# Design review: a minibinder against a Litoribacter NTF2 family protein

The starting design was an 89-residue minibinder, modelled with its third and fifth helices against a nuclear transport factor 2 (NTF2) family protein from Litoribacter. Every structure and every effect on binding described here was computed, not measured.

Target sequence: METINNTQQLNKALVEAFDEAFSRGDYKAIADLMAEDVEWKMVGEFHLKGKGEIQEMFKSMEGMGLPEIWPSTKVAEGDRIVAEGTMKALDREGKIFRAAYVDSYLINNGKIKVLTSYVTTLKDDINQNPG

Starting binder sequence: MSREEREEEEAAAAFGARYAELGREAARWLRRTLKGESALNVALQFLRAAARRARRRGRSDEFAREVRRLMPKGDPGEFSSFLFYSRFF

The two are predicted to dock like this:
């Protein structure tokens, strides 16, 4: 029944909006999709709490090349969306890196409450060997 | 233990025994240089994550050289960007 799945479709659309804003570097748009008490858990790396820390991370990303993102499978159940994809970006020296990711979103009241990210660097030959 | 001492010891642990004092030095530099609690907390997390990642990958010497190069010359924003993007190396 279409109405039973309406919330899941809205949540998938929110994640699509997040991906699109991220790919164009629109960090204000990204922050507007997040709860004030959002948490961003980068598994094995760091755990940012609140929009203030997220915005500080975005400052670390400014001036760098914009990522190209290829979102793929999204699976929704209740308030959780799991999104897979790959990405490519340039570092400060113009070297290309690639990664595969899985992001798990917990959505509350139409906002991202918790984002848990699993990221694996792809080591294929992209002509970035430091030599 | 004071908060500053905890920051230093957590960085030292992340850098590992060979580079522990460099870790303390980097934490002190960030505290001295960055303005605001959120900026400091994020940068310290990035510092520890980058150090642990460099150790896991056997690249601590290369990482330490970059920390030493960037820190004294550094715009703290450039340092934080280096730490963030090092996760992709």
């Amino acid at each position: 029944m279409e109405t039973i799945n309406n919330t899941q479709q809205l949540n998938k659309a929110l994640v699509e909006a997040f991906d699109e804003a991220f790919s164009r570097g629109d960090y204000k748009a990204i922050a507007d999709l997040m709860a004030e008490d959002v948490e961003w858990k980068m598994v094995g790396e760091f755990h940012l709490k609140g929009k203030g820390e997220i915005q500080e991370m975005f400052k670390s990303m400014e001036g760098m090349g914009l990522p190209e993102i290829w979102p793929s499978t999204k699976v929704a159940e209740g308030d959780r969306i799991v999104a897979e994809g790959t990405m490519k970006a340039l570092d400060r020296e113009g070297k290309i890196f690639r990664a595969a990711y899985v992001d798990s979103y917990l959505i509350n009241n139409g906002k991202i409450k918790v984002l848990t990210s699993y990221v694996t660097t792809l080591k294929d030959d992209i002509n970035q060997n430091p030599g | 233990m004071s908060r500053e001492e905890r920051e230093e010891e957590e960085a030292a642990a992340a850098f590992g025994a060979r580079y522990a004092e460099l870790g303390r030095e980097a934490a002190r530099w960030l505290r001295r240089t960055l303005k605001g609690e959120s900026a400091l907390n994020v940068a310290l997390q990035f510092l520890r994550a980058a150090a642990r990642r460099a150790r896991r990958r056997g690249r601590s010497d290369e990482f330490a050289r970059e920390v030493r190069r960037l820190m004294p010359k550094g715009d703290p924003g450039e340092f934080s960007s280096f730490l963030f993007y090092s996760r992709f190396f």

On binder helix 3, S38, A39 and V42 lay against the target helix carrying E53 and E56, with V42 also reaching target L48. Binder Q45 hydrogen-bonded to the backbone of target H47, and binder F46 met target F46 and M57. Binder A49 rested on target E45, which formed salt bridges with binder R53 and R56.

Helix 5 covered a methionine-rich surface. Binder F84 and Y85 lay across target M57, M61 and M64, while binder S81 hydrogen-bonded to the backbone of target S60. At the end of the binder, R87, F88 and F89 met target M42, F97 and D91, respectively.

All mutations were in the binder. Each mutant was compared with the parent sequence, meaning the best design at that point.

## 1. V42L/F84W

If tested, V42L/F84W would be expected to come out far behind the parent sequence. Binder V42 had fitted among target L48, E53 and E56, and binder F84 had rested on target M57 and M61. The mutant could not be placed reliably on the target, so its contacts were unknown. Both side chains grew, which may have crowded the interface, but neither could be blamed alone.

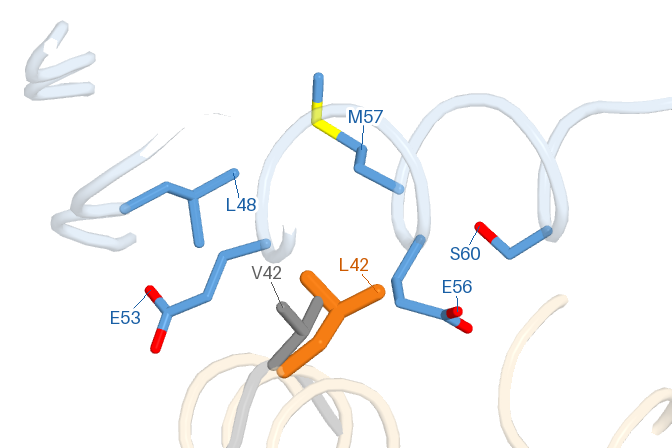
V42L near target L48, E53, E56, M57 and S60, with the old side chain in gray, the new one in orange and target residues in blue. In every panel, a dashed line is a polar contact in that particular model; the text goes by what most predictions agree on, which may be fewer bonds.

## 2. A39S/F84D

With A39S/F84D, the binder was predicted to hold the target far less avidly. Again, no trustworthy complex emerged. Serine added a hydroxyl where binder A39 had sat against target E56, and aspartate put a charge where binder F84 had covered target M57 and M61. Burying a carboxylate against methionines is generally costly, although this pair did not separate that cost from the change at 39.

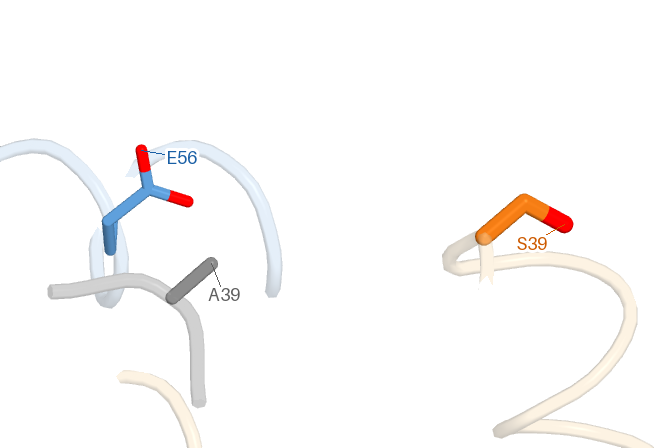
A39S beside target E56, with the mutant laid onto the parent's pose.

## 3. N41R

Under N41R, predicted affinity went down. Binder N41 had only grazed target E53, whereas arginine lay against it and formed a salt bridge. However, the new positive charge also came close to target K49, and binder S38 lost its contact with E53. Those costs may have outweighed the ion pair.

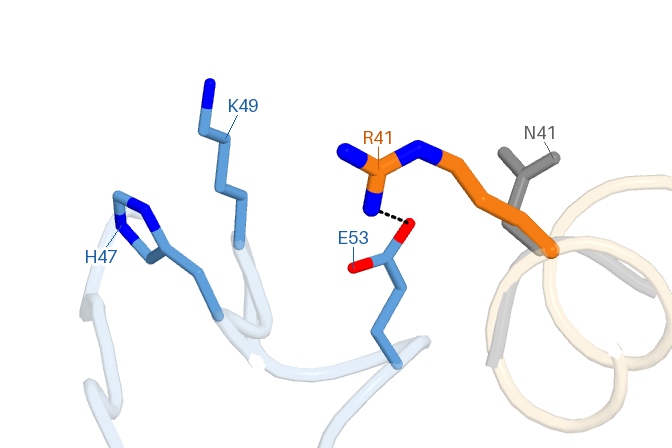
N41R with target H47, K49 and E53.

## 4. S80T

S80T registered a rise in predicted affinity and became the parent sequence. Serine and threonine at this helix 5 position both made only glancing contact with target S60, so local contacts did not explain the gain. Over on helix 3, binder N41 acquired a hydrogen bond to target E53. The added methyl group may have acted indirectly, by adjusting how the binder sat.

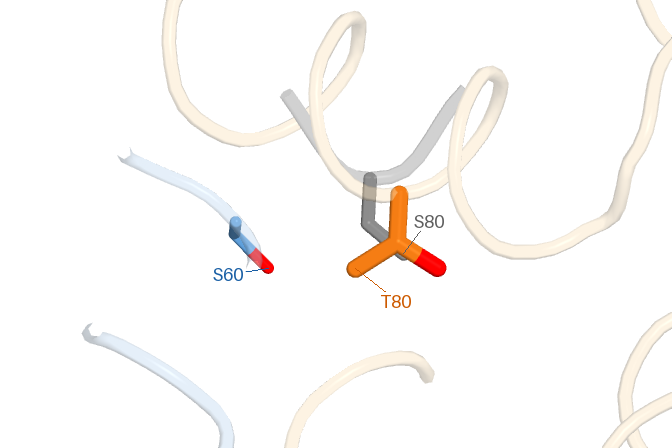
S80T beside target S60.

## 5. S38N/V42I

S38N/V42I made predicted binding much weaker. At binder position 38, asparagine extended the contact from target E53 to G52 and E56. At 42, isoleucine kept target E53 and E56 and also reached L48 and M57. Further along helix 3, however, binder R56 lost its salt bridge to target E45. Extra bulk at one end may have shifted the whole helix, so touching more of the target did not mean fitting it better.

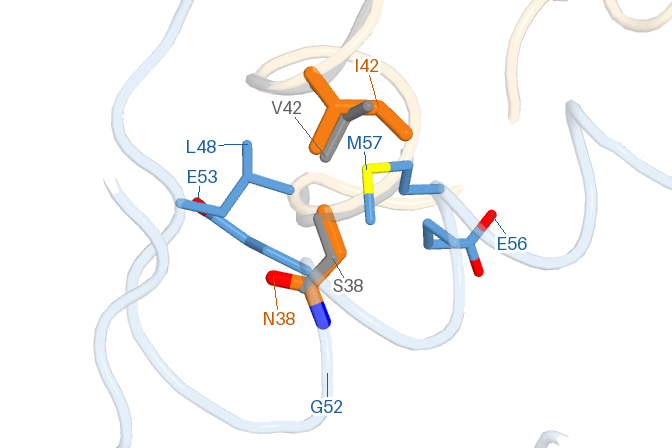
V42I and S38N with target L48, G52, E53, E56 and M57.

## 6. N41R with T80 present

The N41R mutant's predicted affinity sank below that of the parent sequence, which now carried T80. Arginine replaced the hydrogen bond from binder N41 to target E53 with a salt bridge, and binder S38 again lost contact with E53. No close approach to target K49 appeared this time, so repulsion could not readily explain both results. The shared feature was the lost S38 contact, suggesting that the long arginine disturbed the fit around target E53.

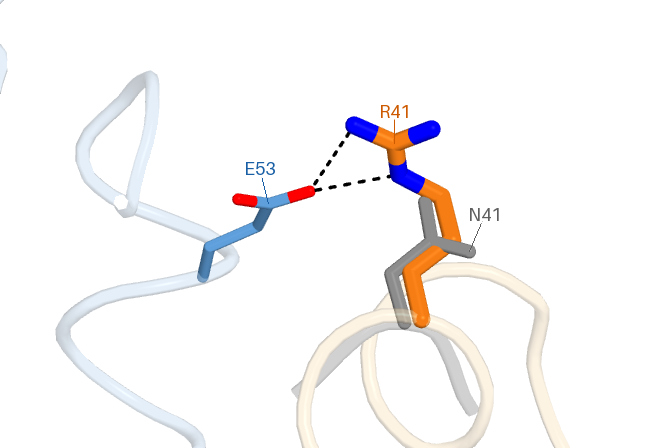
N41R beside target E53.

## 7. A49G/F89Y

In a test, A49G/F89Y would be expected to fall well behind the parent sequence. Binder A49 had rested on target E45, which glycine hardly reached. At the binder's last position, tyrosine retained the phenylalanine's contacts with target D91 and F97 and added a hydrogen bond to D91. Glycine both removes a packing methyl group and tends to destabilize helices, making it the likelier cause, though it was not tried alone.

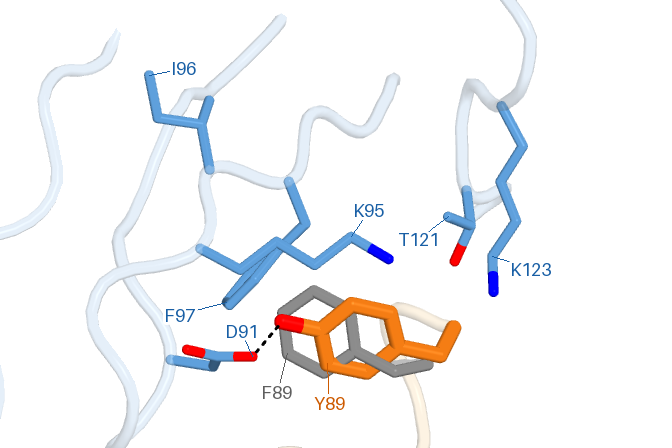
F89Y with target D91, K95, I96, F97, T121 and K123.

## 8. F84H

With F84H, the model suggested that the binder would hold the target much as before, and the mutation was not kept. Binder F84 had lain against target M57, S60 and M61. Histidine stayed on both methionines and hydrogen-bonded to S60. A flat ring of similar size apparently served here, with the polar bond perhaps offsetting the loss of hydrophobic surface.

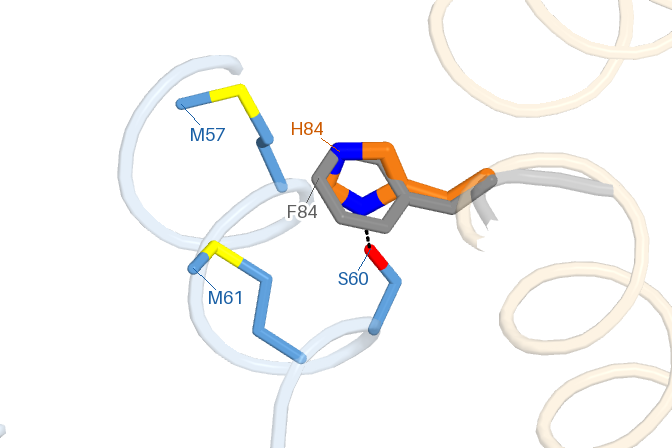
F84H with target M57, S60 and M61.

## 9. S81L/Y85T

Under S81L/Y85T, computed affinity dropped sharply. Binder S81 had hydrogen-bonded to the backbone of target S60, while leucine, lacking a hydroxyl, merely brushed target S60 and M64. Binder Y85 had covered target M61 and M64 and bonded to the M61 backbone, but threonine kept only M64. Binder F84 gained contact with target M64, and binder R56 lost its salt bridge to target E45. Helix 5 thus gave up both polar anchoring and hydrophobic coverage, and either loss could have contributed.

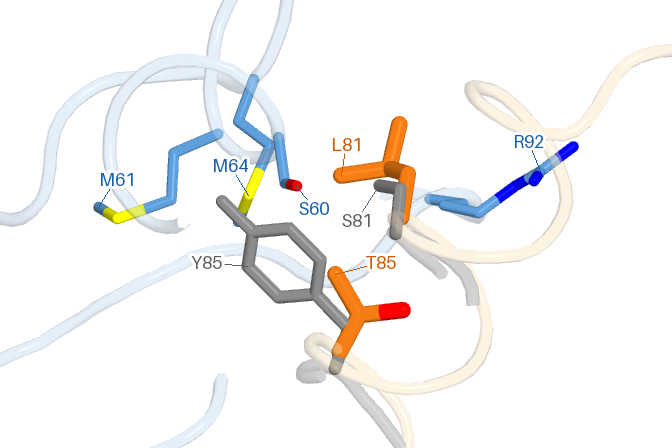
Y85T and S81L with target S60, M61, M64 and R92.

## 10. F46Y

F46Y registered a fall in predicted affinity. Binder F46 had touched both target F46 and target M57, whereas tyrosine kept only the aromatic partner. The added hydroxyl found no hydrogen bond to the target and probably suited this nonpolar patch poorly.

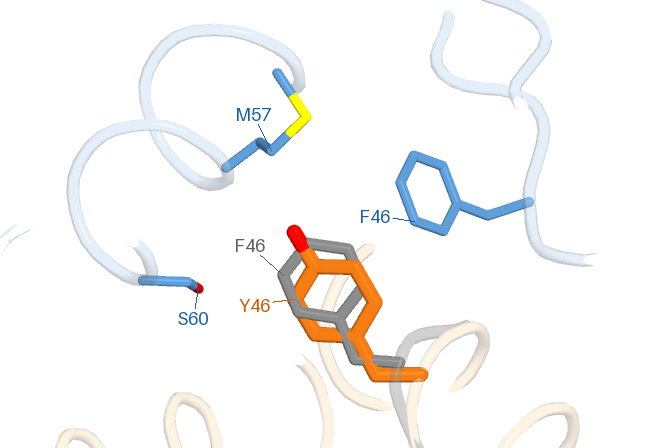
Binder F46Y with target F46, M57 and S60.

## 11. A39N

A39N made computed binding far weaker. Binder A39 had sat against target E56, and with asparagine there the model no longer settled on a dependable complex. As a lone mutation, this showed that position 39 was sensitive in its own right. The likely reason was that a small, helix-favoring residue let the binder and target helices approach closely.

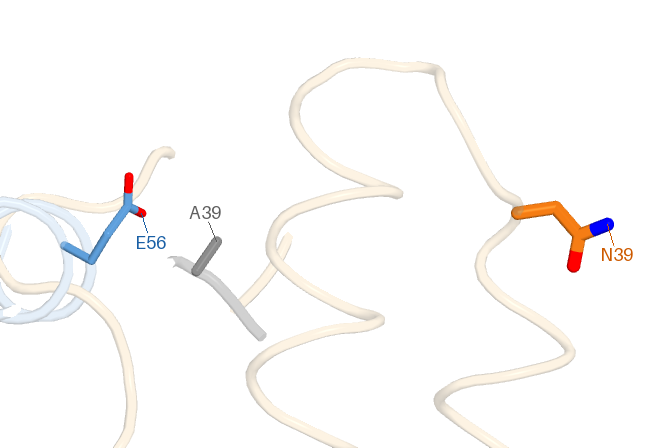
A39N beside target E56, with the mutant laid onto the parent's pose.

## 12. Y85L

The Y85L mutant's predicted affinity stayed about level with the parent sequence, which was retained. Leucine gave up the tyrosine's packing and backbone hydrogen bond with target M61, but kept target M64 and reached G63. Binder F84 also gained contact with target F46. Hydrophobic coverage near M64 therefore seemed sufficient, and the loss of the tyrosine's hydrogen bond was probably not enough to explain the S81L/Y85T result.

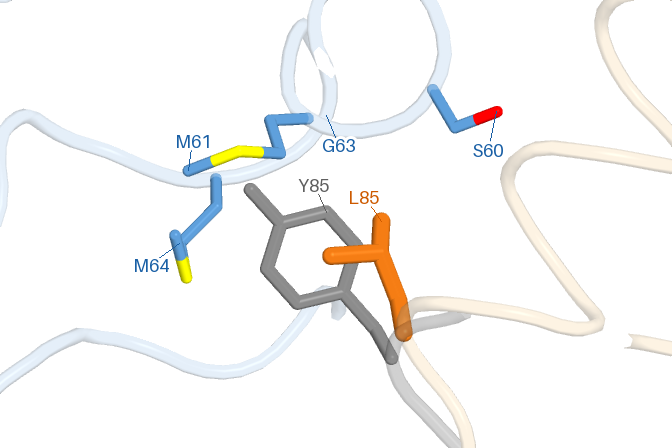
Y85L with target S60, M61, G63 and M64.

## 13. A39T/F84W

Were A39T/F84W tested, it would be expected to trail the parent sequence by a wide margin. Threonine at binder position 39 kept the contact with target E56 and added a hydrogen bond to it. Tryptophan at 84 remained on target M57 and M61 but exchanged S60 for target F46. These contacts offered no obvious reason for so large a drop. Both side chains were larger, and A39N had already suggested little room at 39, so tryptophan's own effect remained unresolved.

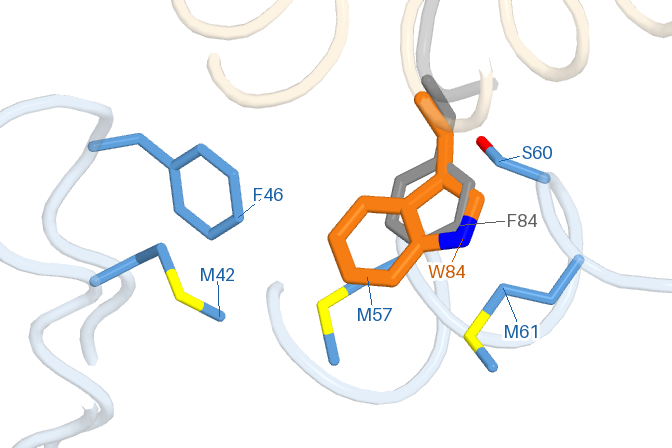
F84W with target M42, F46, M57, S60 and M61.

## 14. S38A/R87I

With S38A/R87I, the binder was predicted to hold the target much more avidly, and this mutant became the parent sequence. Alanine at binder position 38 kept the contact with target E53. In the outgoing parent, binder R87 had lain against target E45 and F46 and formed a salt bridge with E45. Isoleucine kept the packing without the charge.

The surrounding contacts also changed. Binder R53 lost its salt bridge to target E45, while binder R52 gained a hydrogen bond to that residue's backbone. Binder S81 bonded to target R92, and binder Y85 stopped packing against target M61 but bonded to the backbone of target E62.

Isoleucine may have suited target F46 better and relieved the crowding of arginines around E45, while alanine may have steadied helix 3. Neither mutation was tried alone, so the credit belonged to the pair.

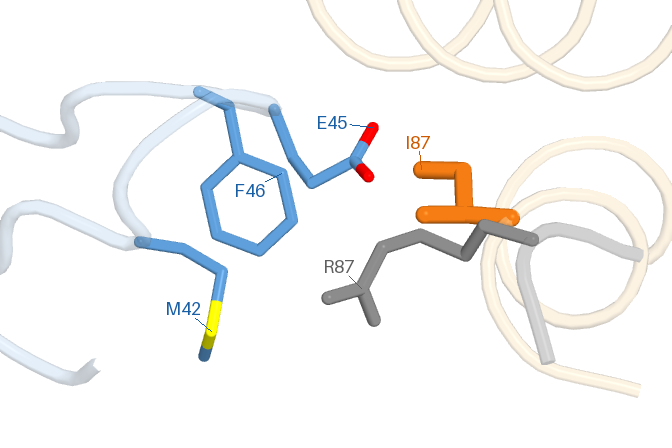
R87I with target M42, E45 and F46.

## 15. A39P

Under A39P, predicted affinity fell steeply. Binder A39 had rested on target E56, but the proline mutant had no reliable placement on the target. Proline lacks a backbone amide hydrogen and adds a rigid ring, so it may have distorted helix 3 or obstructed its close approach.

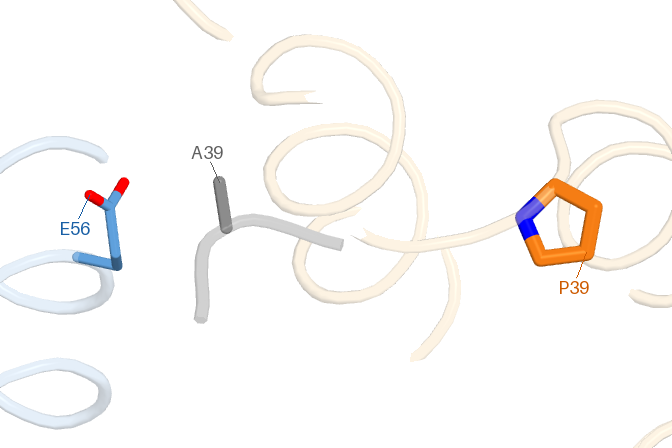
A39P beside target E56, with the mutant laid onto the parent's pose.

## 16. F46L/S81Q

F46L/S81Q registered a decline in predicted affinity. Leucine at binder position 46 preserved the contacts with target F46 and M57. Glutamine at 81 still touched target S60, but bonded to the backbone of target K59 in place of the serine's bonds to the S60 backbone and R92.

Binder E78 also lost its salt bridge to target R92, and binder Y85 lost its bonds to the target M61 and E62 backbones. New contacts from binder V42 to target M57 and binder F84 to target M64 did not compensate. The longer glutamine plausibly disrupted this polar network, although a cost from leucine could not be excluded.

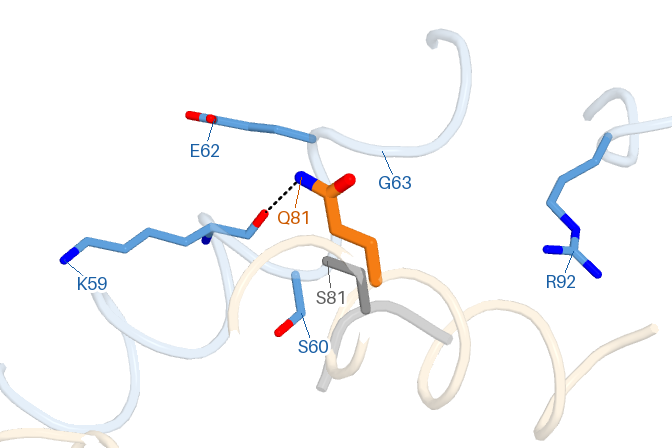
S81Q with target K59, S60, E62, G63 and R92.

## 17. Y19H

Y19H made no appreciable difference to predicted binding and was not kept. Neither tyrosine nor histidine at this binder loop position made a lasting contact with the target, consistent with the neutral result.

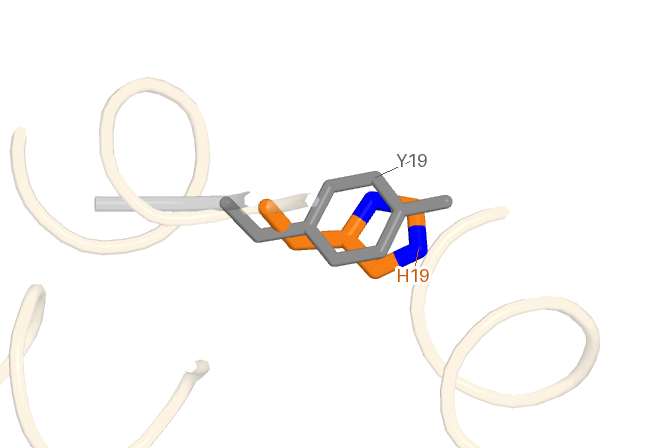
Y19H, with no target residue close enough to be drawn.

## The final design and what the target favored

The best design was S38A/S80T/R87I. It had a confidently modelled interface and was predicted to bind far better than the starting design.

Final binder sequence: MSREEREEEEAAAAFGARYAELGREAARWLRRTLKGEAALNVALQFLRAAARRARRRGRSDEFAREVRRLMPKGDPGEFTSFLFYSIFF

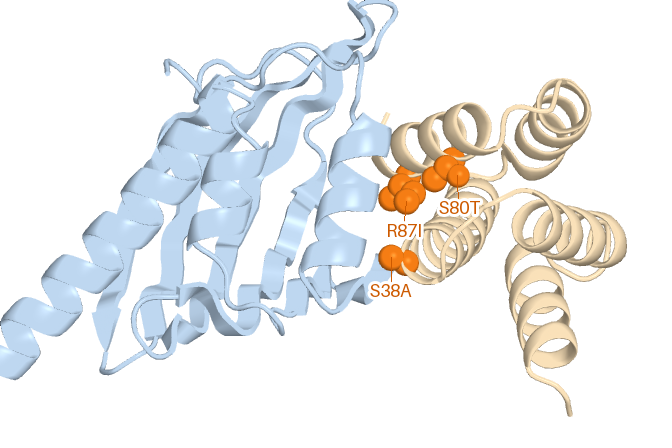
The final complex, with the target in pale blue, the binder in pale orange and the side chains that differ from the start as orange spheres.

Along binder helix 3, the predictions favored small residues facing target E53 and E56: alanine at 38 and 39, and valine at 42. Every mutant that replaced A39 fared much worse. Asparagine was preferred to arginine at binder position 41. Binder Q45, A49, R52 and R56 held the target strand around E45 and H47, and both mutants that lost the R56 salt bridge were predicted to bind much more weakly.

At the nonpolar center, formed by target F46, M57, M61 and M64, the predictions favored phenylalanine over tyrosine at binder position 46. They accepted phenylalanine or histidine at 84 and tyrosine or leucine at 85, with those alternatives tried only before isoleucine arrived at 87 alongside A38. Binder F88 and F89, the former never varied, extended the interface across target M42, F97 and the neighboring strand residues.

At the polar edge, the predictions favored threonine at binder position 80 and a short serine at 81, which bonded to target S60 and R92 while binder E78 paired with R92. They argued against added bulk near the target helix and, less certainly because the mutations came in pairs, against glycine at 49, aspartate or tryptophan at 84, and longer side chains at 81. Overall, they favored a close fit over extra salt bridges or hydrogen bonds.